A protein surface that mixes exposed hydrocarbon with charged groups and open backbone sets a binder a chemical problem: it must cover the greasy parts while repaying each polar group for the water it loses. The site considered here, on a CoA pyrophosphatase from Alcaligenaceae, was such a surface, assembled from loops, strands and helices.

The target sequence was: MSQEISRPKQNIVLPFDPALQPWSPANENLSPVPGSLLTPDLFHKAFDRRFIWQAESLLHDWNDHKIIENKTYIDAAVLLPLVYVKGEIHILLTRRSSRLKKHAGQISFPGGRVERDDPSAKDAALRETEEEVGIPASYIEVVGQLPDLFTGTGYLMKPYVGWVNEGFSIHADTSEVEEVFYVPLSFFMDPRNHRLHNARLADGSVRYYFSMPWHSYFIWGATASVIRNLYHRLHQAVI

The starting design, a minibinder of 67 residues, was: SALFRELRARLSGYRQMLLDMIEDTLRRDHPPADEFIAYLRQRGYNRIFTPEQFDAVAAVIRDEAAR

All structures here were computed, and every verdict on binding was a prediction drawn from the modelled interface rather than a measurement. Each mutant was made from the best design so far, called the reference, and compared with it. Swapped residues always belonged to the binder, and the partners listed for them to the target.

The first mutant changed isoleucine 22 to lysine, in the binder's second helix, where the isoleucine had no lasting contact with the target. The swap was predicted to weaken binding and was dropped. The mutant could not be placed reliably on the target. No lost contact explained this, although the isoleucine may have supported the binder's own fold.

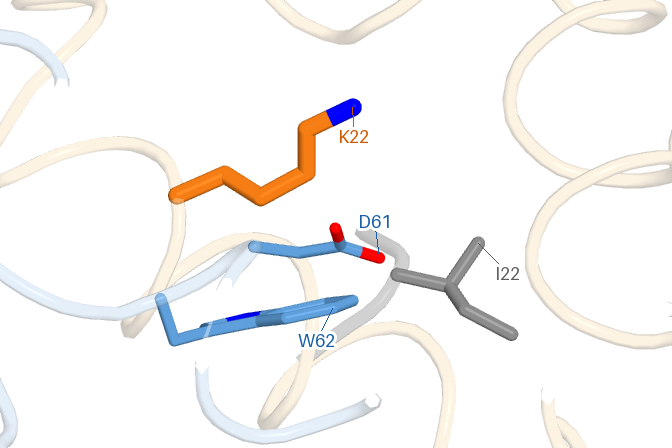
Isoleucine 22 to lysine, overlaid on the reference pose near Asp61 and Trp62, with the old side chain gray, the new one orange and target residues blue. Dashes in these pictures mark polar contacts in a single prediction; the text counts only contacts that most of the models share.

On the same helix, arginine 15 to histidine replaced a residue that lay against the target's Glu28, formed a salt bridge with it and hydrogen-bonded to Asn29. By the model, this mutant was far more likely to bind, and it became the reference. His15 kept only the packing on Glu28. A compact ring may have fitted this loop better than a long, flexible chain, and exposed salt bridges often earn little in water.

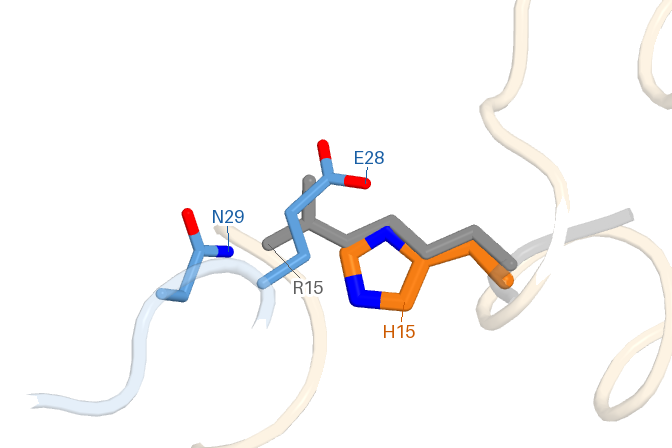
Arginine 15 to histidine, beside the target's Glu28 and Asn29.

Arginine 28 to methionine removed a charge, farther along that helix, that only grazed the target's His60. Predicted binding was essentially unchanged, so the arginine stayed. Met28 found no steady partner, suggesting that the position contributed little in this pose.

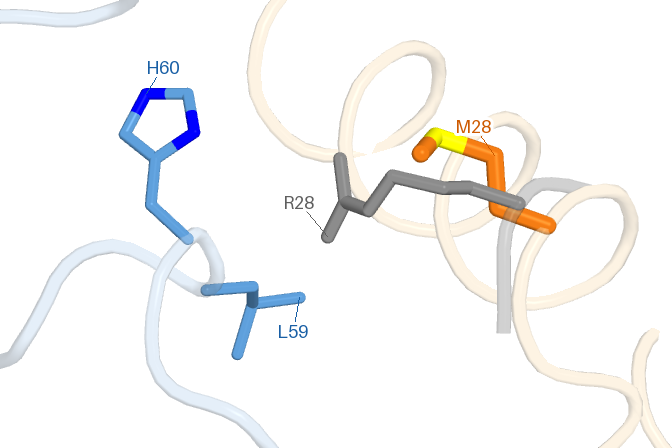
Arginine 28 to methionine, near the target's Leu59 and His60.

Methionine 17 to glycine took away a second-helix side chain that rested on the target's Trp23, Leu196, His197 and Asn198. The swap was predicted to weaken binding greatly and was discarded. Gly17 merely brushed Leu196 and Tyr208. It probably left this largely hydrophobic strand surface uncovered, and may also have loosened the helix.

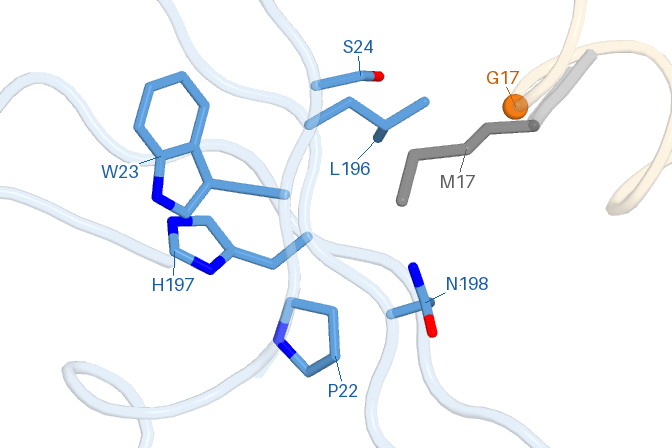
Methionine 17 to glycine, with the target's Trp23, Leu196, His197 and Asn198.

Tyrosine 14 to glutamine, a turn earlier, exchanged a residue that packed against the target's Ala26 and Leu196 and hydrogen-bonded to Glu56 and Arg228. The mutant was more likely to bind, by the model, and took over as the reference. Gln14 retained that packing, added Glu28, and hydrogen-bonded to the backbone of Asn27 and Glu28, while its own backbone bonded to that of Pro25. The binder's Arg47 also gained a backbone hydrogen bond to the target's Asn29. The slimmer amide seemed to let the binder settle against this loop.

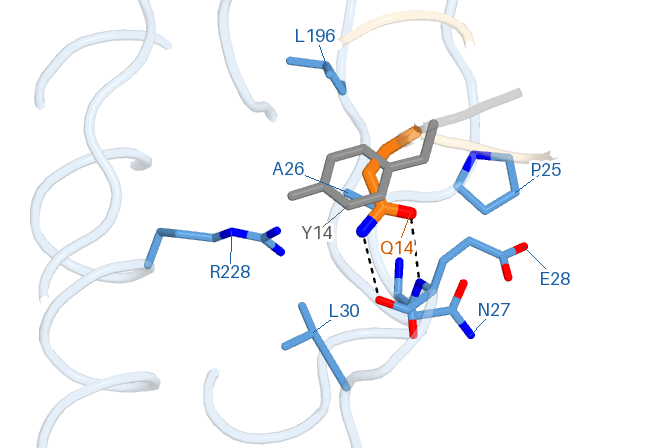
Tyrosine 14 to glutamine, among the target's Pro25 to Glu28, Leu196 and Arg228.

Arginine 47 to glutamate reversed the charge of that loop residue, which besides its bond to Asn29 lay along the target's His232 and Gln236 and hydrogen-bonded to His232. Predicted binding weakened sharply, and Arg47 was retained. No dependable pose emerged. Glutamate, shorter and unable to donate a side-chain hydrogen bond, presumably could not engage the target helix in the same way.

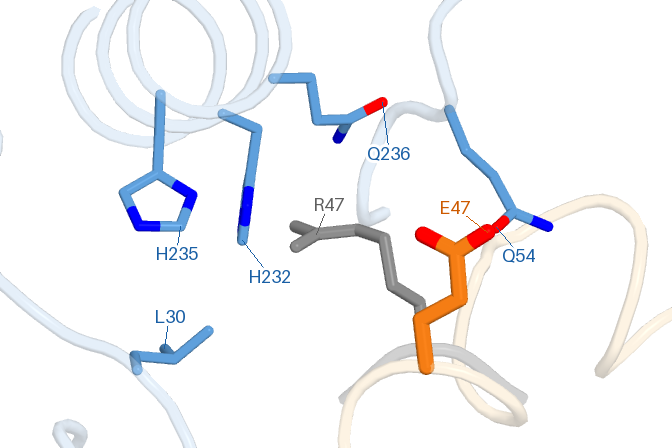
Arginine 47 to glutamate, overlaid on the reference pose by the target's His232 and Gln236.

In the binder's third helix, glutamate 35 to arginine altered a residue that leaned on the target's Trp62. The model made this mutant much less likely to bind, and it was set aside. Its position on the target was uncertain. Arginine often stacks well on tryptophan, so that contact offered no clear explanation; repulsion from the target's nearby Lys66 was one possibility.

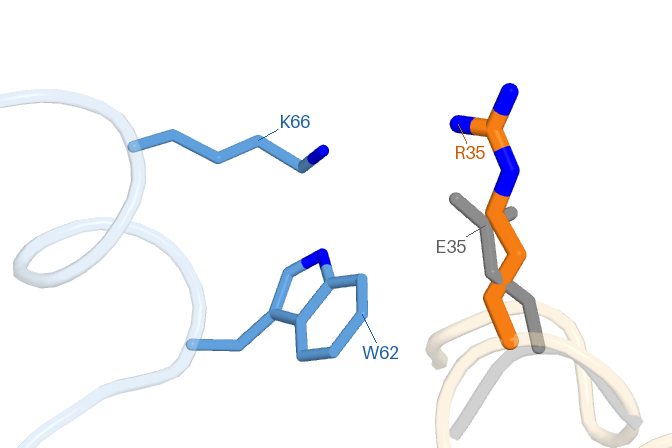
Glutamate 35 to arginine, overlaid on the reference pose near the target's Trp62 and Lys66.

A double mutant combined methionine 17 to glutamine with arginine 28 to leucine. In the current reference, Met17 covered the target's Trp23, Leu196, His197, Asn198 and Tyr208, and Arg28 now formed a salt bridge with Asp61. The pair was predicted to weaken binding severely and was not kept. The model settled on no convincing arrangement. A polar amide on the hydrophobic patch, the missing salt bridge, or both could have been responsible.

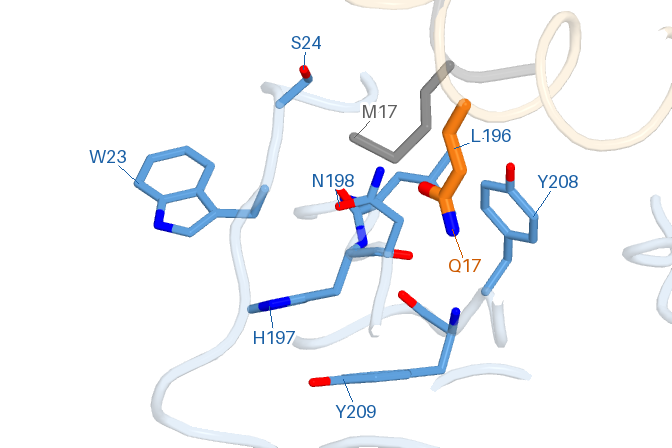
Methionine 17 to glutamine, overlaid on the reference pose among the target's Trp23, Leu196, Asn198 and Tyr208.

Arginine 41 to threonine came together with asparagine 46 to leucine. Both original residues hydrogen-bonded to the target's Gln54, Arg41 through its backbone in the third helix and Asn46 from the following loop. This mutant was far less likely to bind, by the model, and the reference stood. No trustworthy complex was obtained. Leucine cannot make asparagine's side-chain bond, and threonine sits poorly in helices, but their effects could not be separated.

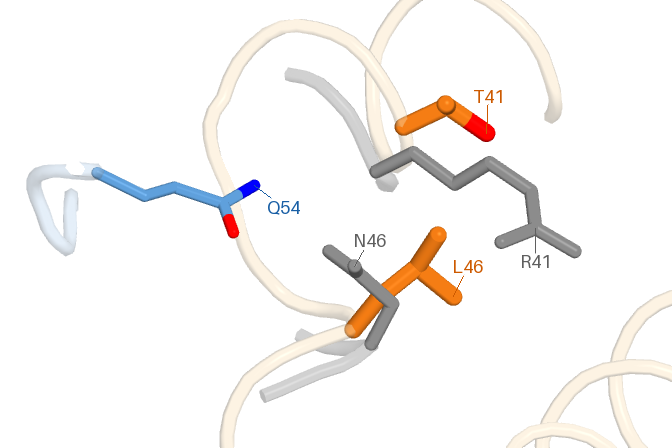
Arginine 41 to threonine and asparagine 46 to leucine, with the target's Gln54.

Histidine 15 to glutamine replaced the ring resting on the target's Glu28. A large loss of binding was predicted, so the histidine remained. The mutant lacked a well-defined pose. Since arginine had also fared worse here, a flat, rigid face seemed more useful than a flexible polar chain.

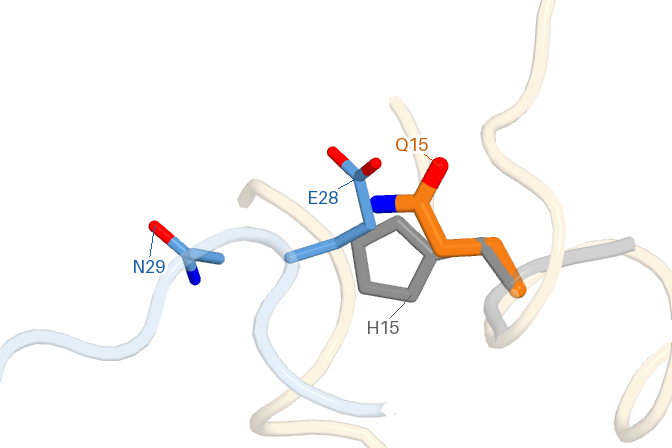
Histidine 15 to glutamine, overlaid on the reference pose beside the target's Glu28 and Asn29.

Glutamine 14 to tyrosine was paired with methionine 17 to glutamine, changing both the residue bonded to the target's backbone from Pro25 to Glu28 and the one covering Trp23, Leu196 and their neighbours. Together they were predicted to weaken binding, and neither was adopted. Tyr14 resumed its bonds to Glu56 and Arg228. Gln17 hydrogen-bonded to Ser24, Asn198 and the backbone of Leu196, but packed only on Leu196, and the binder's Arg28 lost its salt bridge to the target's Asp61. Restoring tyrosine might alone have explained the decline, leaving the share of Gln17 uncertain.

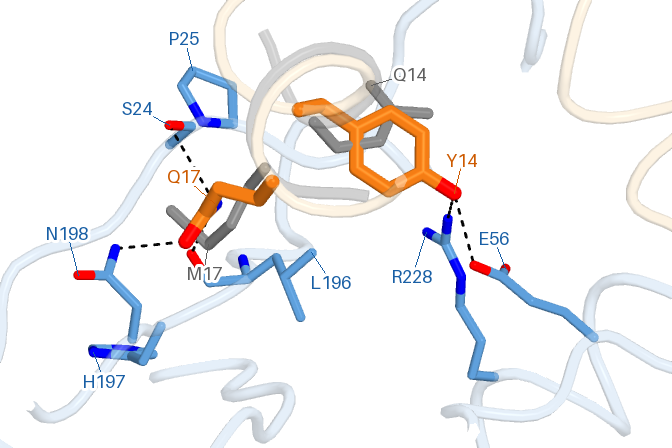
Glutamine 14 to tyrosine and methionine 17 to glutamine, with the target's Ser24, Glu56, Leu196, Asn198 and Arg228.

Tyrosine 45 to asparagine shortened a loop residue that packed against the target's Leu59 and hydrogen-bonded to the backbone of Ser57. Binding became much less likely, by the model, and the swap was abandoned. The mutant could not be positioned with confidence. Asparagine probably lacked both the reach for that bond and the broad face needed to cover the leucine.

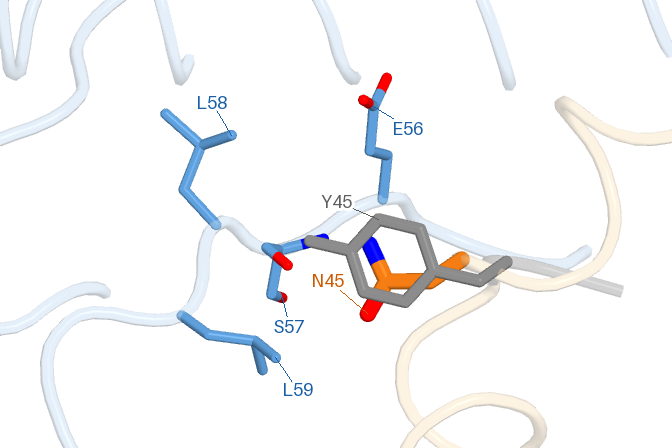
Tyrosine 45 to asparagine, overlaid on the reference pose along the target's Glu56 to Leu59.

Histidine 15 to phenylalanine and arginine 41 to histidine jointly changed the ring on the target's Glu28 and the residue whose backbone bonded to Gln54. The predicted strength of binding stayed about level, and the reference was kept. Both contacts survived, although the binder's Gln14 rearranged its bonds to the target loop. This fitted the idea that position 15 favored a ring, while a backbone contact at 41 could tolerate another side chain.

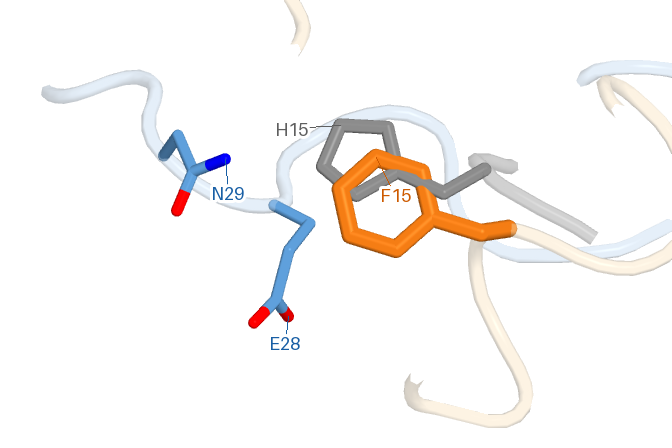
Histidine 15 to phenylalanine, beside the target's Glu28 and Asn29.

Methionine 21 to tryptophan enlarged a second-helix residue lodged among the target's Leu58, Leu59 and Tyr208. The swap was predicted to weaken binding markedly and went no further. No reliable pose was found. The rigid indole was probably too bulky for a space to which methionine could conform.

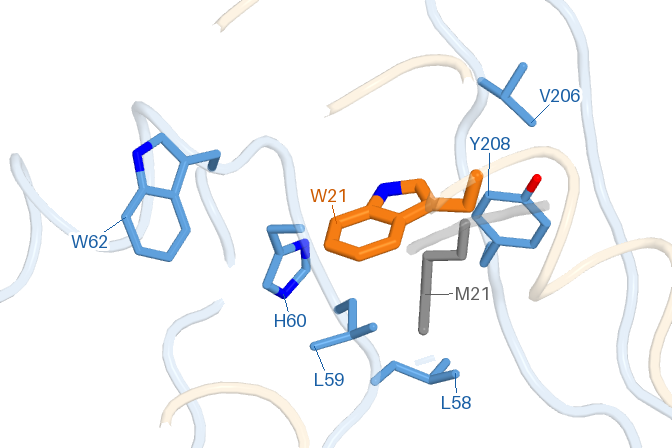
Methionine 21 to tryptophan, among the target's Leu58, Leu59, Trp62 and Tyr208.

Methionine 17 to isoleucine put a branched side chain where the old one had covered the target's Trp23, Leu196, His197, Asn198 and Tyr208. This was predicted to strengthen binding, and the mutant became the reference. Ile17 packed against Trp23, Ser24, Leu196 and Tyr208. It plausibly preserved the hydrophobic cover that glycine and glutamine lacked, while giving up less freedom on binding than methionine.

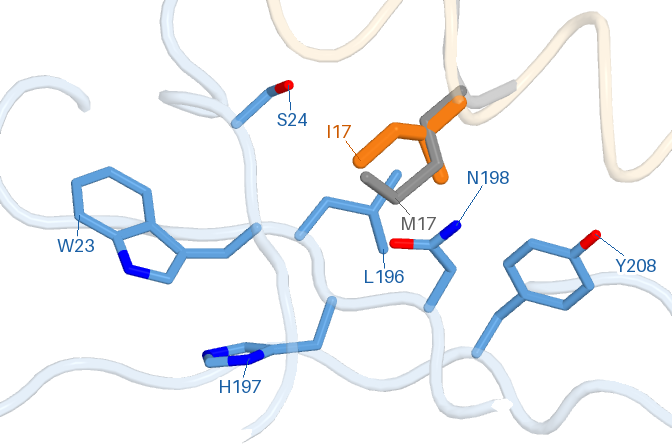
Methionine 17 to isoleucine, with the target's Trp23, Ser24, Leu196 and Tyr208.

Threonine 25 to valine accompanied aspartate 29 to glycine, both in the second helix. Thr25 only skimmed the target's Leu59 and Trp62. Asp29 packed on Trp62 and hydrogen-bonded to its backbone, but lay close to the like charge of Asp61. By the model, the double mutant was more likely to bind, and both swaps were kept. Val25 packed against Leu59 and Trp62, while Gly29 just touched Trp62 and Asn63. Elsewhere, the binder's Arg43 gained a bond to the target's Leu58 backbone, and the binder's Phe36 lost contact with Leu59. Better hydrophobic packing, relief of repulsion, or both may have produced the gain.

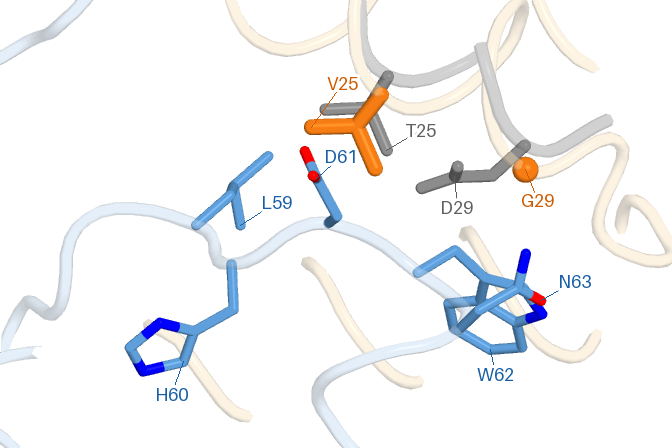
Threonine 25 to valine and aspartate 29 to glycine, along the target's Leu59 to Asn63.

That mutant was the best design overall, carrying Gln14, His15, Ile17, Val25 and Gly29. Its interface was modelled with confidence, and it was predicted to bind far more strongly than the starting design.

Its sequence was: SALFRELRARLSGQHQILLDMIEDVLRRGHPPADEFIAYLRQRGYNRIFTPEQFDAVAAVIRDEAAR

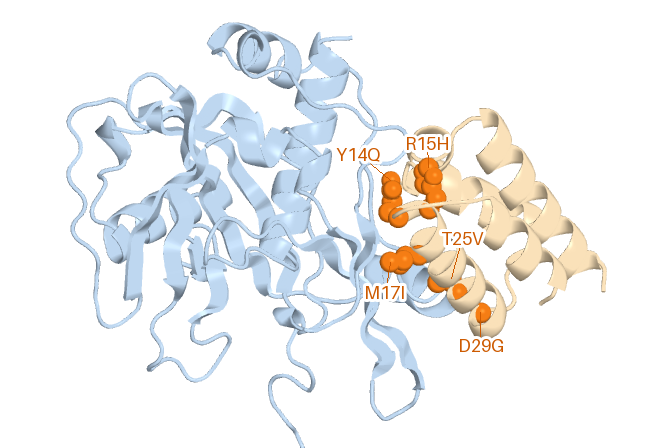
The whole final complex, with the target pale blue, the binder pale orange and side chains that differ from the start as orange spheres.

For this target, the predictions favored a binder helix with moderately sized hydrophobic side chains: isoleucine at 17 against the target's Trp23, Leu196 and Tyr208, and methionine at 21 against Leu58 and Leu59. Valine at 25, on Leu59 and Trp62, was favored in company with glycine at 29. The target's loop around Glu28 was best met by glutamine at binder position 14, bonding to its backbone, and a ring at 15. From the binder's own loop, the predictions favored Tyr45 reaching the target's Ser57 and Leu59, and Arg47 engaging His232 and Gln236.

They argued against emptying binder position 17, overfilling 21, shortening 45, placing lysine at 22 or a flexible polar chain at 15, reversing the charge at 35 or 47, and introducing Thr41 and Leu46 together beside the target's Gln54.